Mutating a nanobody against a RelE/ParE family toxin

The target was a bacterial RelE/ParE family toxin from a type II toxin-antitoxin system, possibly a single domain of it. Its site combined one face of a helix with neighboring strand and loop residues.

Target sequence: MRQFRGIARPAKRKLEAVNAASRLEDLMVPPANRLEKLKGDLKNFYSIRINDQWRVIFRWVDGEPHDVRIVDYH

Starting nanobody (VHH, 117 residues): QVQLVESGGGLVQAGDSLRLSCAASGRTSSLYLMGWFRQAPGKERERVASINTIIDKIDYADSVKGRFTISRDNAKRTLYLQMNTLKPEDTAVYYCAADGLNGLTYWGQGTQVTVSS

Predicted complex (target, then binder):
């Protein structure tokens, strides 16, 4: 329980960063975001890192993020 | 701990409307994403609609756009799904779900919606 609380602030910041982006390229900065396009079942999604375990994923449609959520990805 | 309880499902005819409710209780302050999913027999569970309260964004599956409306009442801690112009293809068990900033996902027990032609 307590270990999951540790990501609330960085998770919120990354969600806000996705929402604030005017172009997908804005999310390449900082490089630690490790912006990538996902494959397979999530082929229309991109991700940015919160940390080694957690990512924010989203679709980029008509210049806007959609279906934005936190996922466990390691 | 968070608990989610759905209600409002039932048997209706094509063209009818239904309103589903999802009551949330417990420590709900960390929830940032709430939504409705559905699963028809023999099919994968799919997202129907969601509200993200951090970015103030609502998203719908293409198959329900213009017919379904998601909303919430903060004071009652209740999430709603207004389903209009129902089709037999909408027949499914509907689940309420919520994600927290702690990375956890909570699910309700589901409520059956059956749309006959």
């Amino acid at each position: 329980m307590r270990q999951f609380r540790g990501i609330a602030r960085p998770a919120k910041r990354k969600l806000e960063a996705v929402n604030a982006a005017s172009r997908l390229e804005d999310l390449m900065v900082p490089p630690a975001n490790r912006l990538e396009k996902l494959k397979g079942d999530l082929k229309n999604f991109y991700s940015i890192r919160i940390n080694d375990q957690w990512r924010v994923i989203f679709r980029w449609v008509d210049g806007e993020p959609h279906d934005v959520r936190i996922v466990d990805y390691h | 701990q968070v608990q989610l309880v759905e209600s409002g499902g039932g048997l209706v005819q094509a063209g009818d409307s239904l309103r589903l409710s999802c009551a949330a209780s417990g420590r709900t302050s960390s929830l940032y994403l709430m939504g409705w999913f559905r699963q028809a027999p023999g099919k994968e569970r799919e997202r129907v609609a969601s509200i993200n309260t951090i970015i103030d964004k609502i998203d719908y599956a293409d198959s329900v756009k213009g017919r379904f409306t998601i909303s919430r009442d903060n004071a009652k801690r209740t999430l709603y799904l207004q389903m209009n112009t129902l089709k037999p293809e909408d027949t499914a068990v509907y689940y309420c779900a919520a994600d927290g900033l702690n990375g956890l996902t909570y699910w309700g027990q589901g409520t059956q919606v059956t749309v006959s032609s």

Numbering is sequential along each chain and follows no antibody scheme. Nothing was measured in a lab; every structure and outcome here was computed.

In the starting model, binder Y32, I54, I55 and L101 lay against the target helix running through A8, K12, L15 and N19. Alongside it, binder K57, R47 and D99 formed salt bridges with target E64, D67 and R69, respectively. Each round mutated the best design so far, called the parent, and was compared with it.

1. L101I was predicted to be strongly detrimental. In the parent, this CDR3 leucine packed on target A8, whereas the variant could not be placed with confidence. Isoleucine is just as large and greasy but branches closer to the backbone, so shape may have mattered here. Leucine stayed.

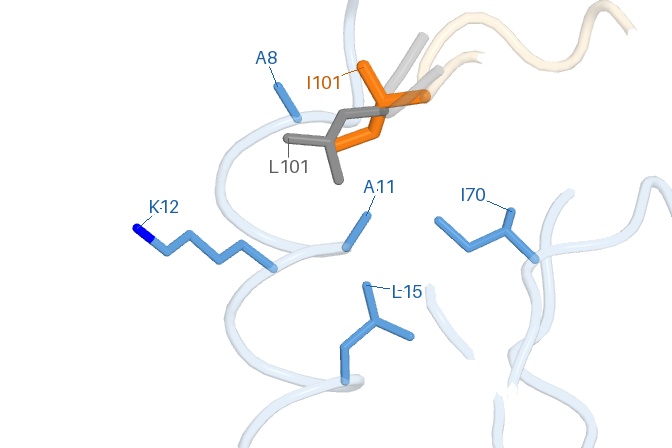
L101I near target A8, K12 and L15, with the old side chain gray, the new one orange and target residues blue. These views use one predicted model apiece and draw its polar contacts as dashes; the text counts only contacts that most of the models share.

2. With I55R, the nanobody was expected to bind far worse. The CDR2 isoleucine had rested against target N19 and V68, spanning the helix and the adjacent segment. No reliable pose emerged with arginine, whose long, charged side chain probably suited that spot poorly. The mutation was dropped.

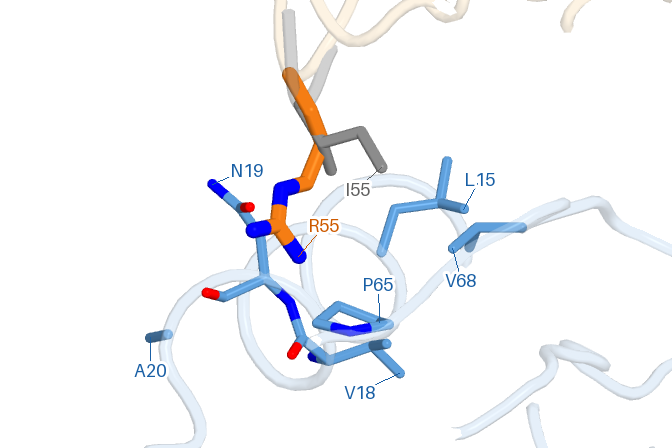
I55R overlaid on the parent's pose, near target L15, N19 and V68.

3. The I54W and L101W variant was modelled as associating much less readily than the parent. Binder I54 in CDR2 had packed on target K12 and L15, and binder L101 on target A8. Placement became uncertain, perhaps because the tryptophans crowded the helix, although neither could be blamed individually. Both were discarded.

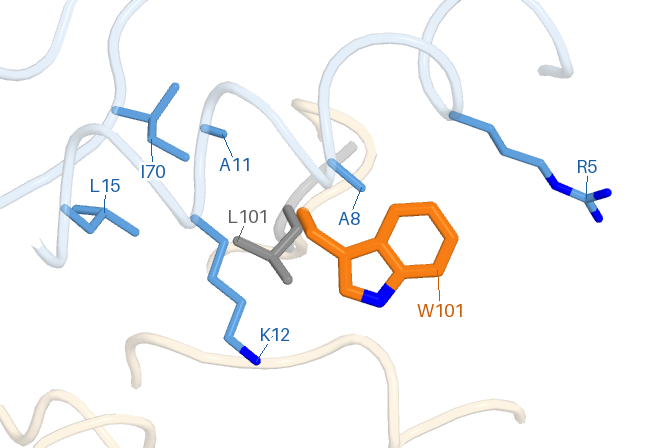
L101W laid onto the parent's pose, beside target A8, A11 and K12.

4. Y32F with G103I was predicted to lower affinity. Binder Y32 in CDR1 had packed on target L15 and I70 and hydrogen-bonded to the I70 backbone, while CDR3 G103 only grazed target I7 and W54. The variant had no dependable pose. Losing the tyrosine hydroxyl or adding bulk at the glycine could each explain that, and the parent stood.

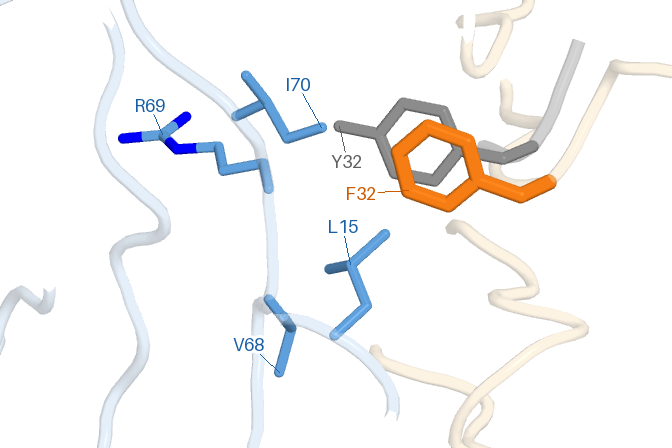
Y32F beside target L15, R69 and I70.

5. According to the prediction, L104T made the binder far worse at holding the target. This CDR3 leucine had no steady contact with the toxin, so the contacts did not explain why the variant's placement became doubtful. Leucine may have supported the loop's own shape, and it was retained.

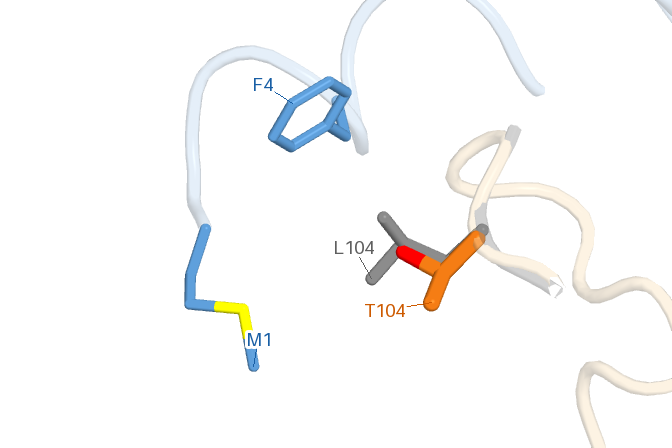
L104T overlaid on the parent's pose, with target M1 and F4.

6. The computed verdict on N102V was essentially no change. The CDR3 asparagine had brushed target F4 and I7, and valine packed on F4. A nonpolar side chain against an aromatic ring is reasonable chemistry, but the new contact brought no clear gain and was not carried forward.

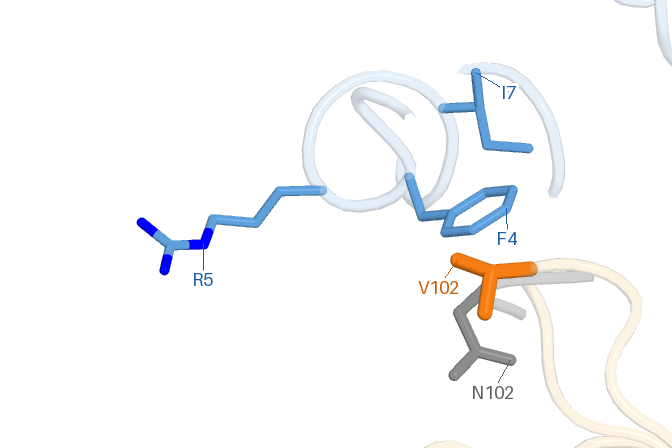
N102V beside target F4, R5 and I7.

7. With Y32N, predicted binding was far worse. Asparagine can form hydrogen bonds, but it was probably too short and polar to reproduce tyrosine's packing on target L15 and I70 or its reach to the I70 backbone. The variant found no convincing position, and tyrosine stayed.

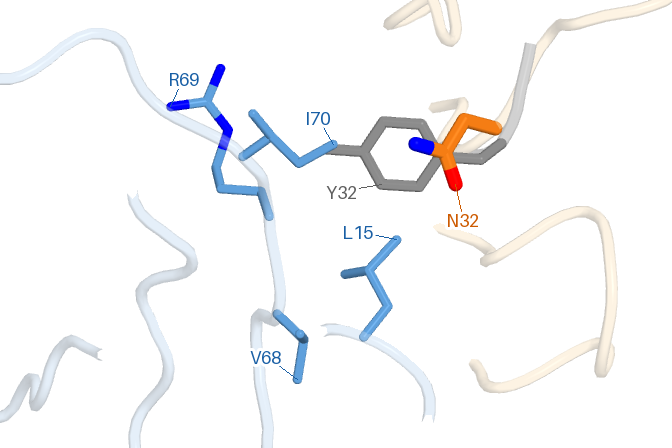
Y32N superimposed on the parent's pose, near target L15 and I70.

8. The L33R and L101R variant was expected to associate far less readily. CDR1 L33 had packed on target R69, and binder L101 on target A8. The arginines would have brought positive charge near target R69 and K12, making repulsion a plausible reason for the uncertain pose. Their effects were not separated, and neither was kept.

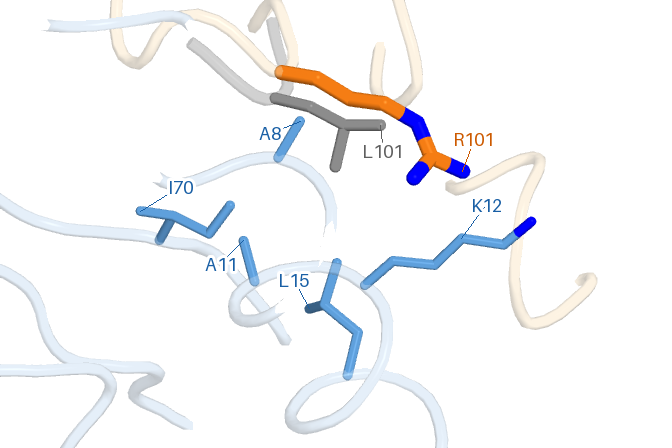
L101R overlaid on the parent's pose, near target A8, K12 and L15.

9. I55V came out as sharply lowering predicted affinity. Valine is only one carbon smaller than the isoleucine that had contacted target N19 and V68, yet the complex could no longer be modelled confidently. Together with I55R, this suggested a need for a closely fitted hydrophobic side chain. The parent was unchanged.

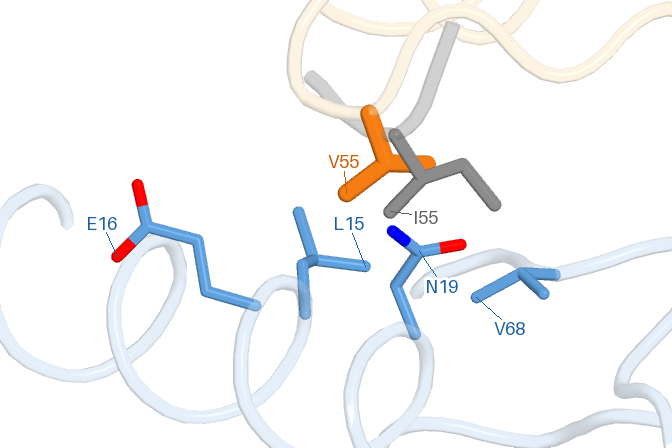
I55V beside target L15, N19 and V68.

10. In the prediction, L101Y left the binder much worse at holding the target. Leucine's packing on target A8 gave way to an unreliable pose. Since both isoleucine and tyrosine had fared badly as single mutations, the helix face seemed to prefer leucine's particular shape. Tyrosine was rejected.

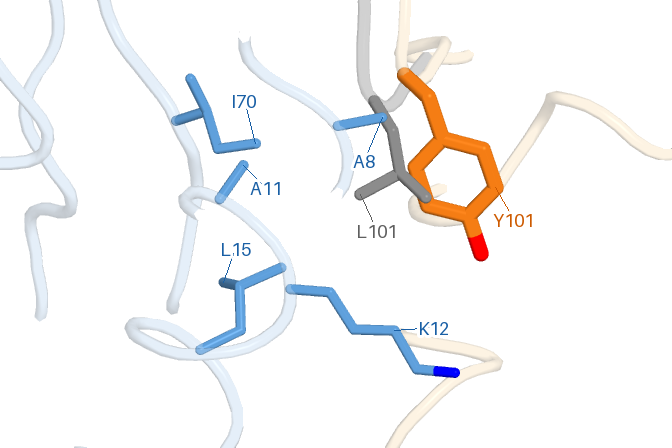
L101Y laid onto the parent's pose, beside target A8, A11 and K12.

11. S30N with L33F, both in CDR1, was predicted to be beneficial. Binder position 30 had no steady target contact before or after, while phenylalanine packed on target R69 as leucine had. An aromatic face can suit arginine's flat, charged end, which could explain the gain, but neither mutation was tested alone. Both entered the new parent.

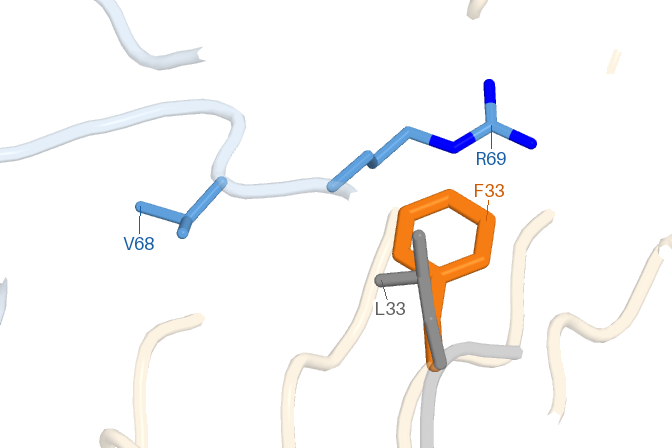
L33F next to target V68 and R69.

12. With Y32P and K57N, the nanobody was expected to bind far worse. In this parent, binder Y32 packed on target L15, R69 and I70 and bonded to the I70 backbone. CDR2 K57 paired with target E64 and lay against H66. The mutations removed a ring, a hydroxyl and a charge at once, leaving no trustworthy pose and no single culprit. Both were dropped.

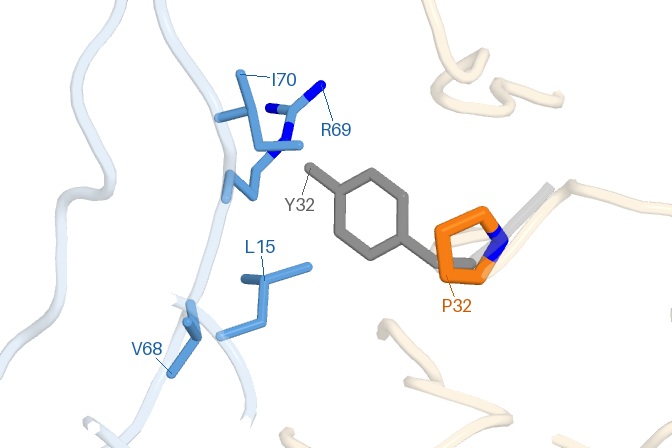
Y32P overlaid on the parent's pose, near target L15, R69 and I70.

13. The Y106W variant was modelled as associating more readily than the parent. Neither aromatic residue at this CDR3 position touched the target consistently, so direct contacts did not account for the gain. The larger ring might have steadied the loop. Y106W was carried forward.

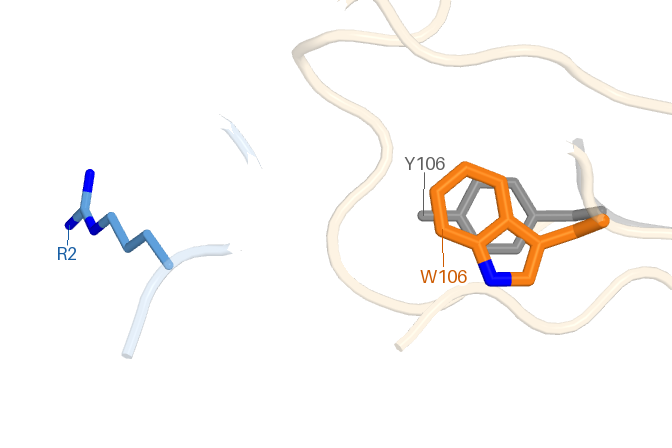
Y106W shown with target R2.

14. F33A was predicted to lower affinity severely. Alanine removed the ring that had packed on target R69, and the binder's placement became uncertain. Leucine and phenylalanine had both made that contact, so a methyl group was probably too small to reach. Phenylalanine stayed.

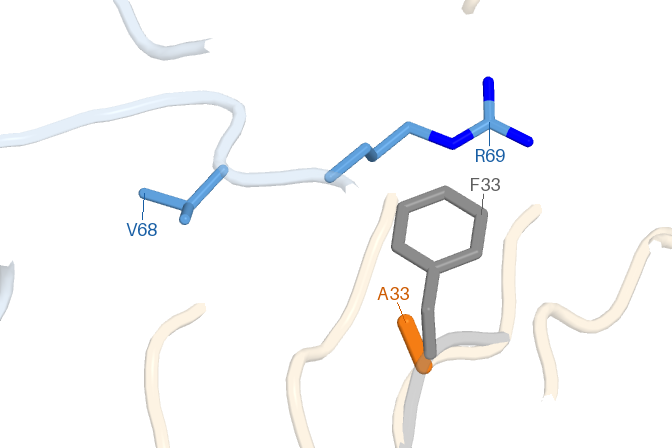
F33A superimposed on the parent's pose, beside target V68 and R69.

15. According to the prediction, G100S made the binder better at holding the target. Serine, like glycine, only skimmed target I70. Further along CDR3, however, binder N102 gained hydrogen bonds to the backbone of target I7 and A8. Serine allows less backbone freedom than glycine and may have favored a loop shape that positioned N102. This variant became the parent.

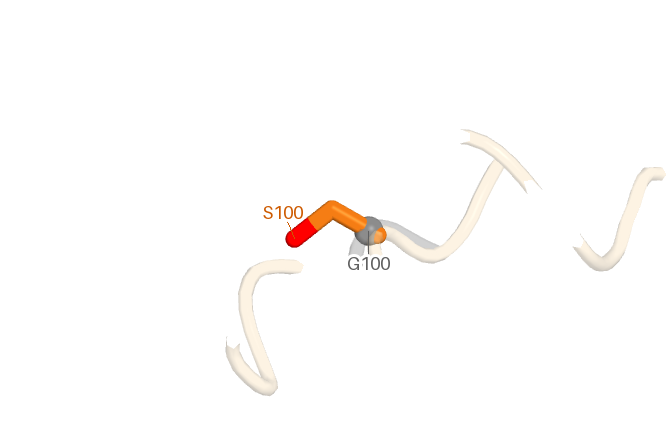
G100S, with no target residue close enough to be drawn.

16. The computed verdict on I54M with N102Y was strongly detrimental. Binder position 54 shifted from packing on target L15 and E16 to K12 and L15. Tyrosine packed on target R5 and A8 but lacked asparagine's bonds to the I7 and A8 backbone, and binder L101 lost its contact with target K12. The missing hydrogen bonds were a plausible cause, though methionine could also have contributed. Neither mutation was kept.

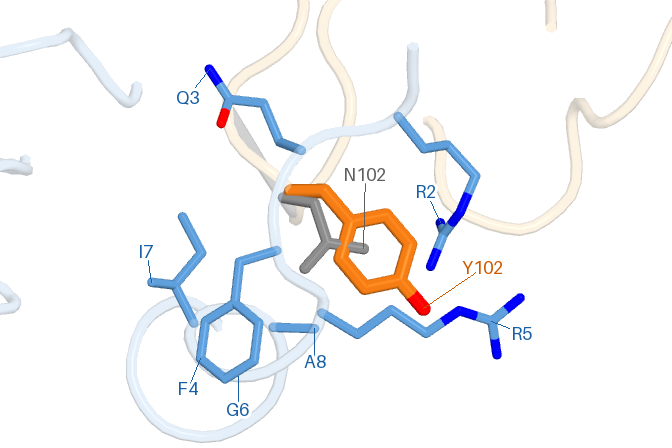
N102Y beside target R5, I7 and A8.

17. With D99Q, the nanobody was expected to bind much worse. This CDR3 aspartate had formed a salt bridge with target R69, and the variant gave no reliable complex. Glutamine is polar but neutral and longer, which suggested that a well-placed negative charge mattered. Aspartate was retained.

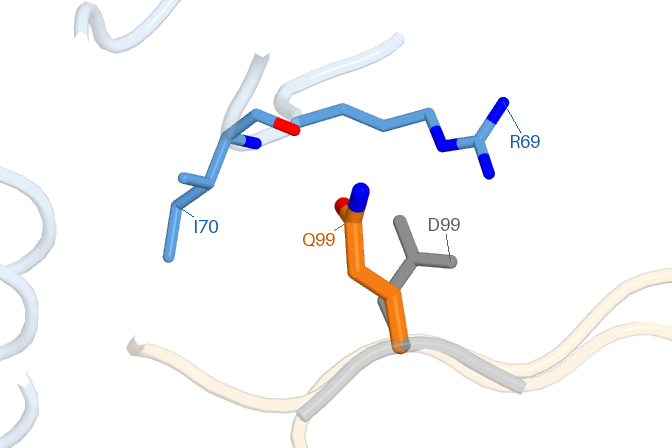
D99Q overlaid on the parent's pose, near target R69 and I70.

18. The I54R variant was predicted to associate far less readily. Isoleucine had packed on target L15 and E16, whereas arginine left the pose unresolved. It might in principle have paired with target E16, but poorer nonpolar packing and the nearby positive charge of target K12 probably counted for more. The parent stood.

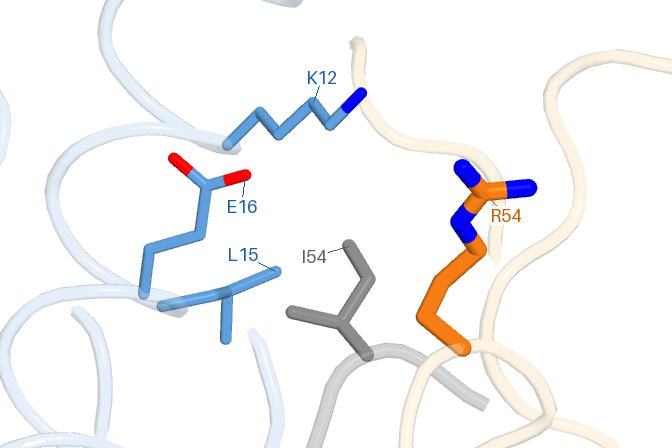
I54R laid onto the parent's pose, beside target K12, L15 and E16.

19. F33D with D99R came out as greatly lowering predicted affinity. Both parent residues had engaged target R69, one by packing and the other by a salt bridge. The variant, which could not be confidently positioned, lost the ring and put a like charge near that arginine. An acid at binder position 33 apparently did not compensate, and both mutations were discarded.

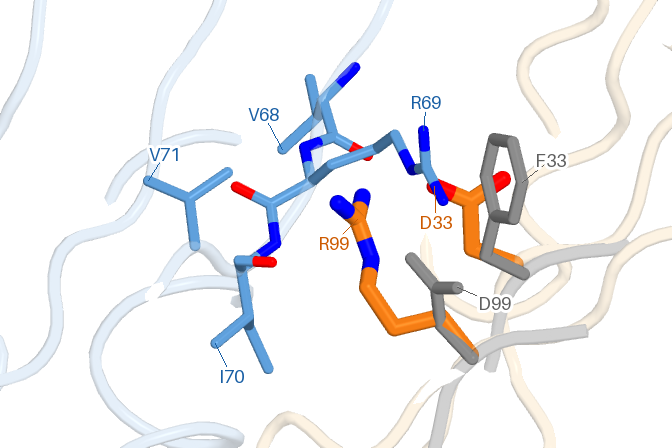
F33D and D99R overlaid on the parent's pose, near target V68, R69 and I70.

The best design overall was the parent from round 15, carrying S30N, L33F, G100S and Y106W. It was predicted to bind far better than the start, and its interface was modelled with confidence.

Final sequence: QVQLVESGGGLVQAGDSLRLSCAASGRTSNLYFMGWFRQAPGKERERVASINTIIDKIDYADSVKGRFTISRDNAKRTLYLQMNTLKPEDTAVYYCAADSLNGLTWWGQGTQVTVSS

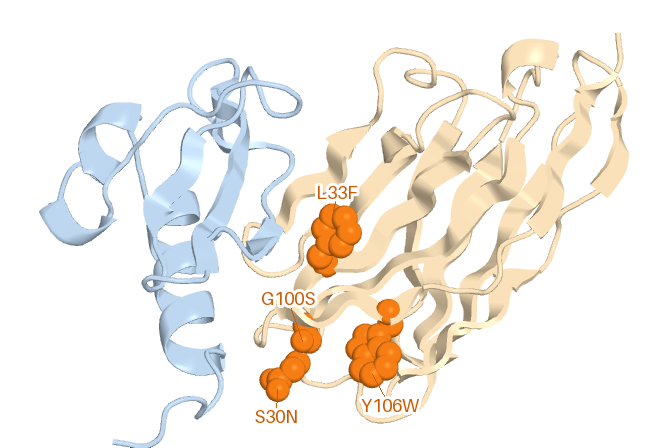
The final complex, with the target pale blue, the binder pale orange and side chains that differ from the start as orange spheres.

Against this target, the predictions favored closely fitted nonpolar side chains along the helix: binder L101 on target A8 and K12, binder I54 on target L15 and E16, and binder I55 on target N19 and nearby V68. Tyrosine suited binder position 32, combining ring packing with a hydrogen bond to the target I70 backbone. Target R69 was best met by a large packing residue such as binder F33, together with the negative charge of binder D99.

Polar contacts completed the modelled interface. Binder N102 bonded to the backbone of target I7 and A8 once S100 was present, and binder K57 paired with target E64. Binder R47 engaged target D67, binder N52 the target V68 backbone, and binder D59 target H66 and D67, though these positions were never varied.

The predictions argued against putting arginine into the packing positions, shrinking binder residues 32 or 33, or removing the acid at 99. Even conservative swaps such as I55V and L101I were costly. CDR3 residues with little or no target contact also deserved care: the predictions favored serine at 100 and tryptophan at 106, with leucine left in place at 104.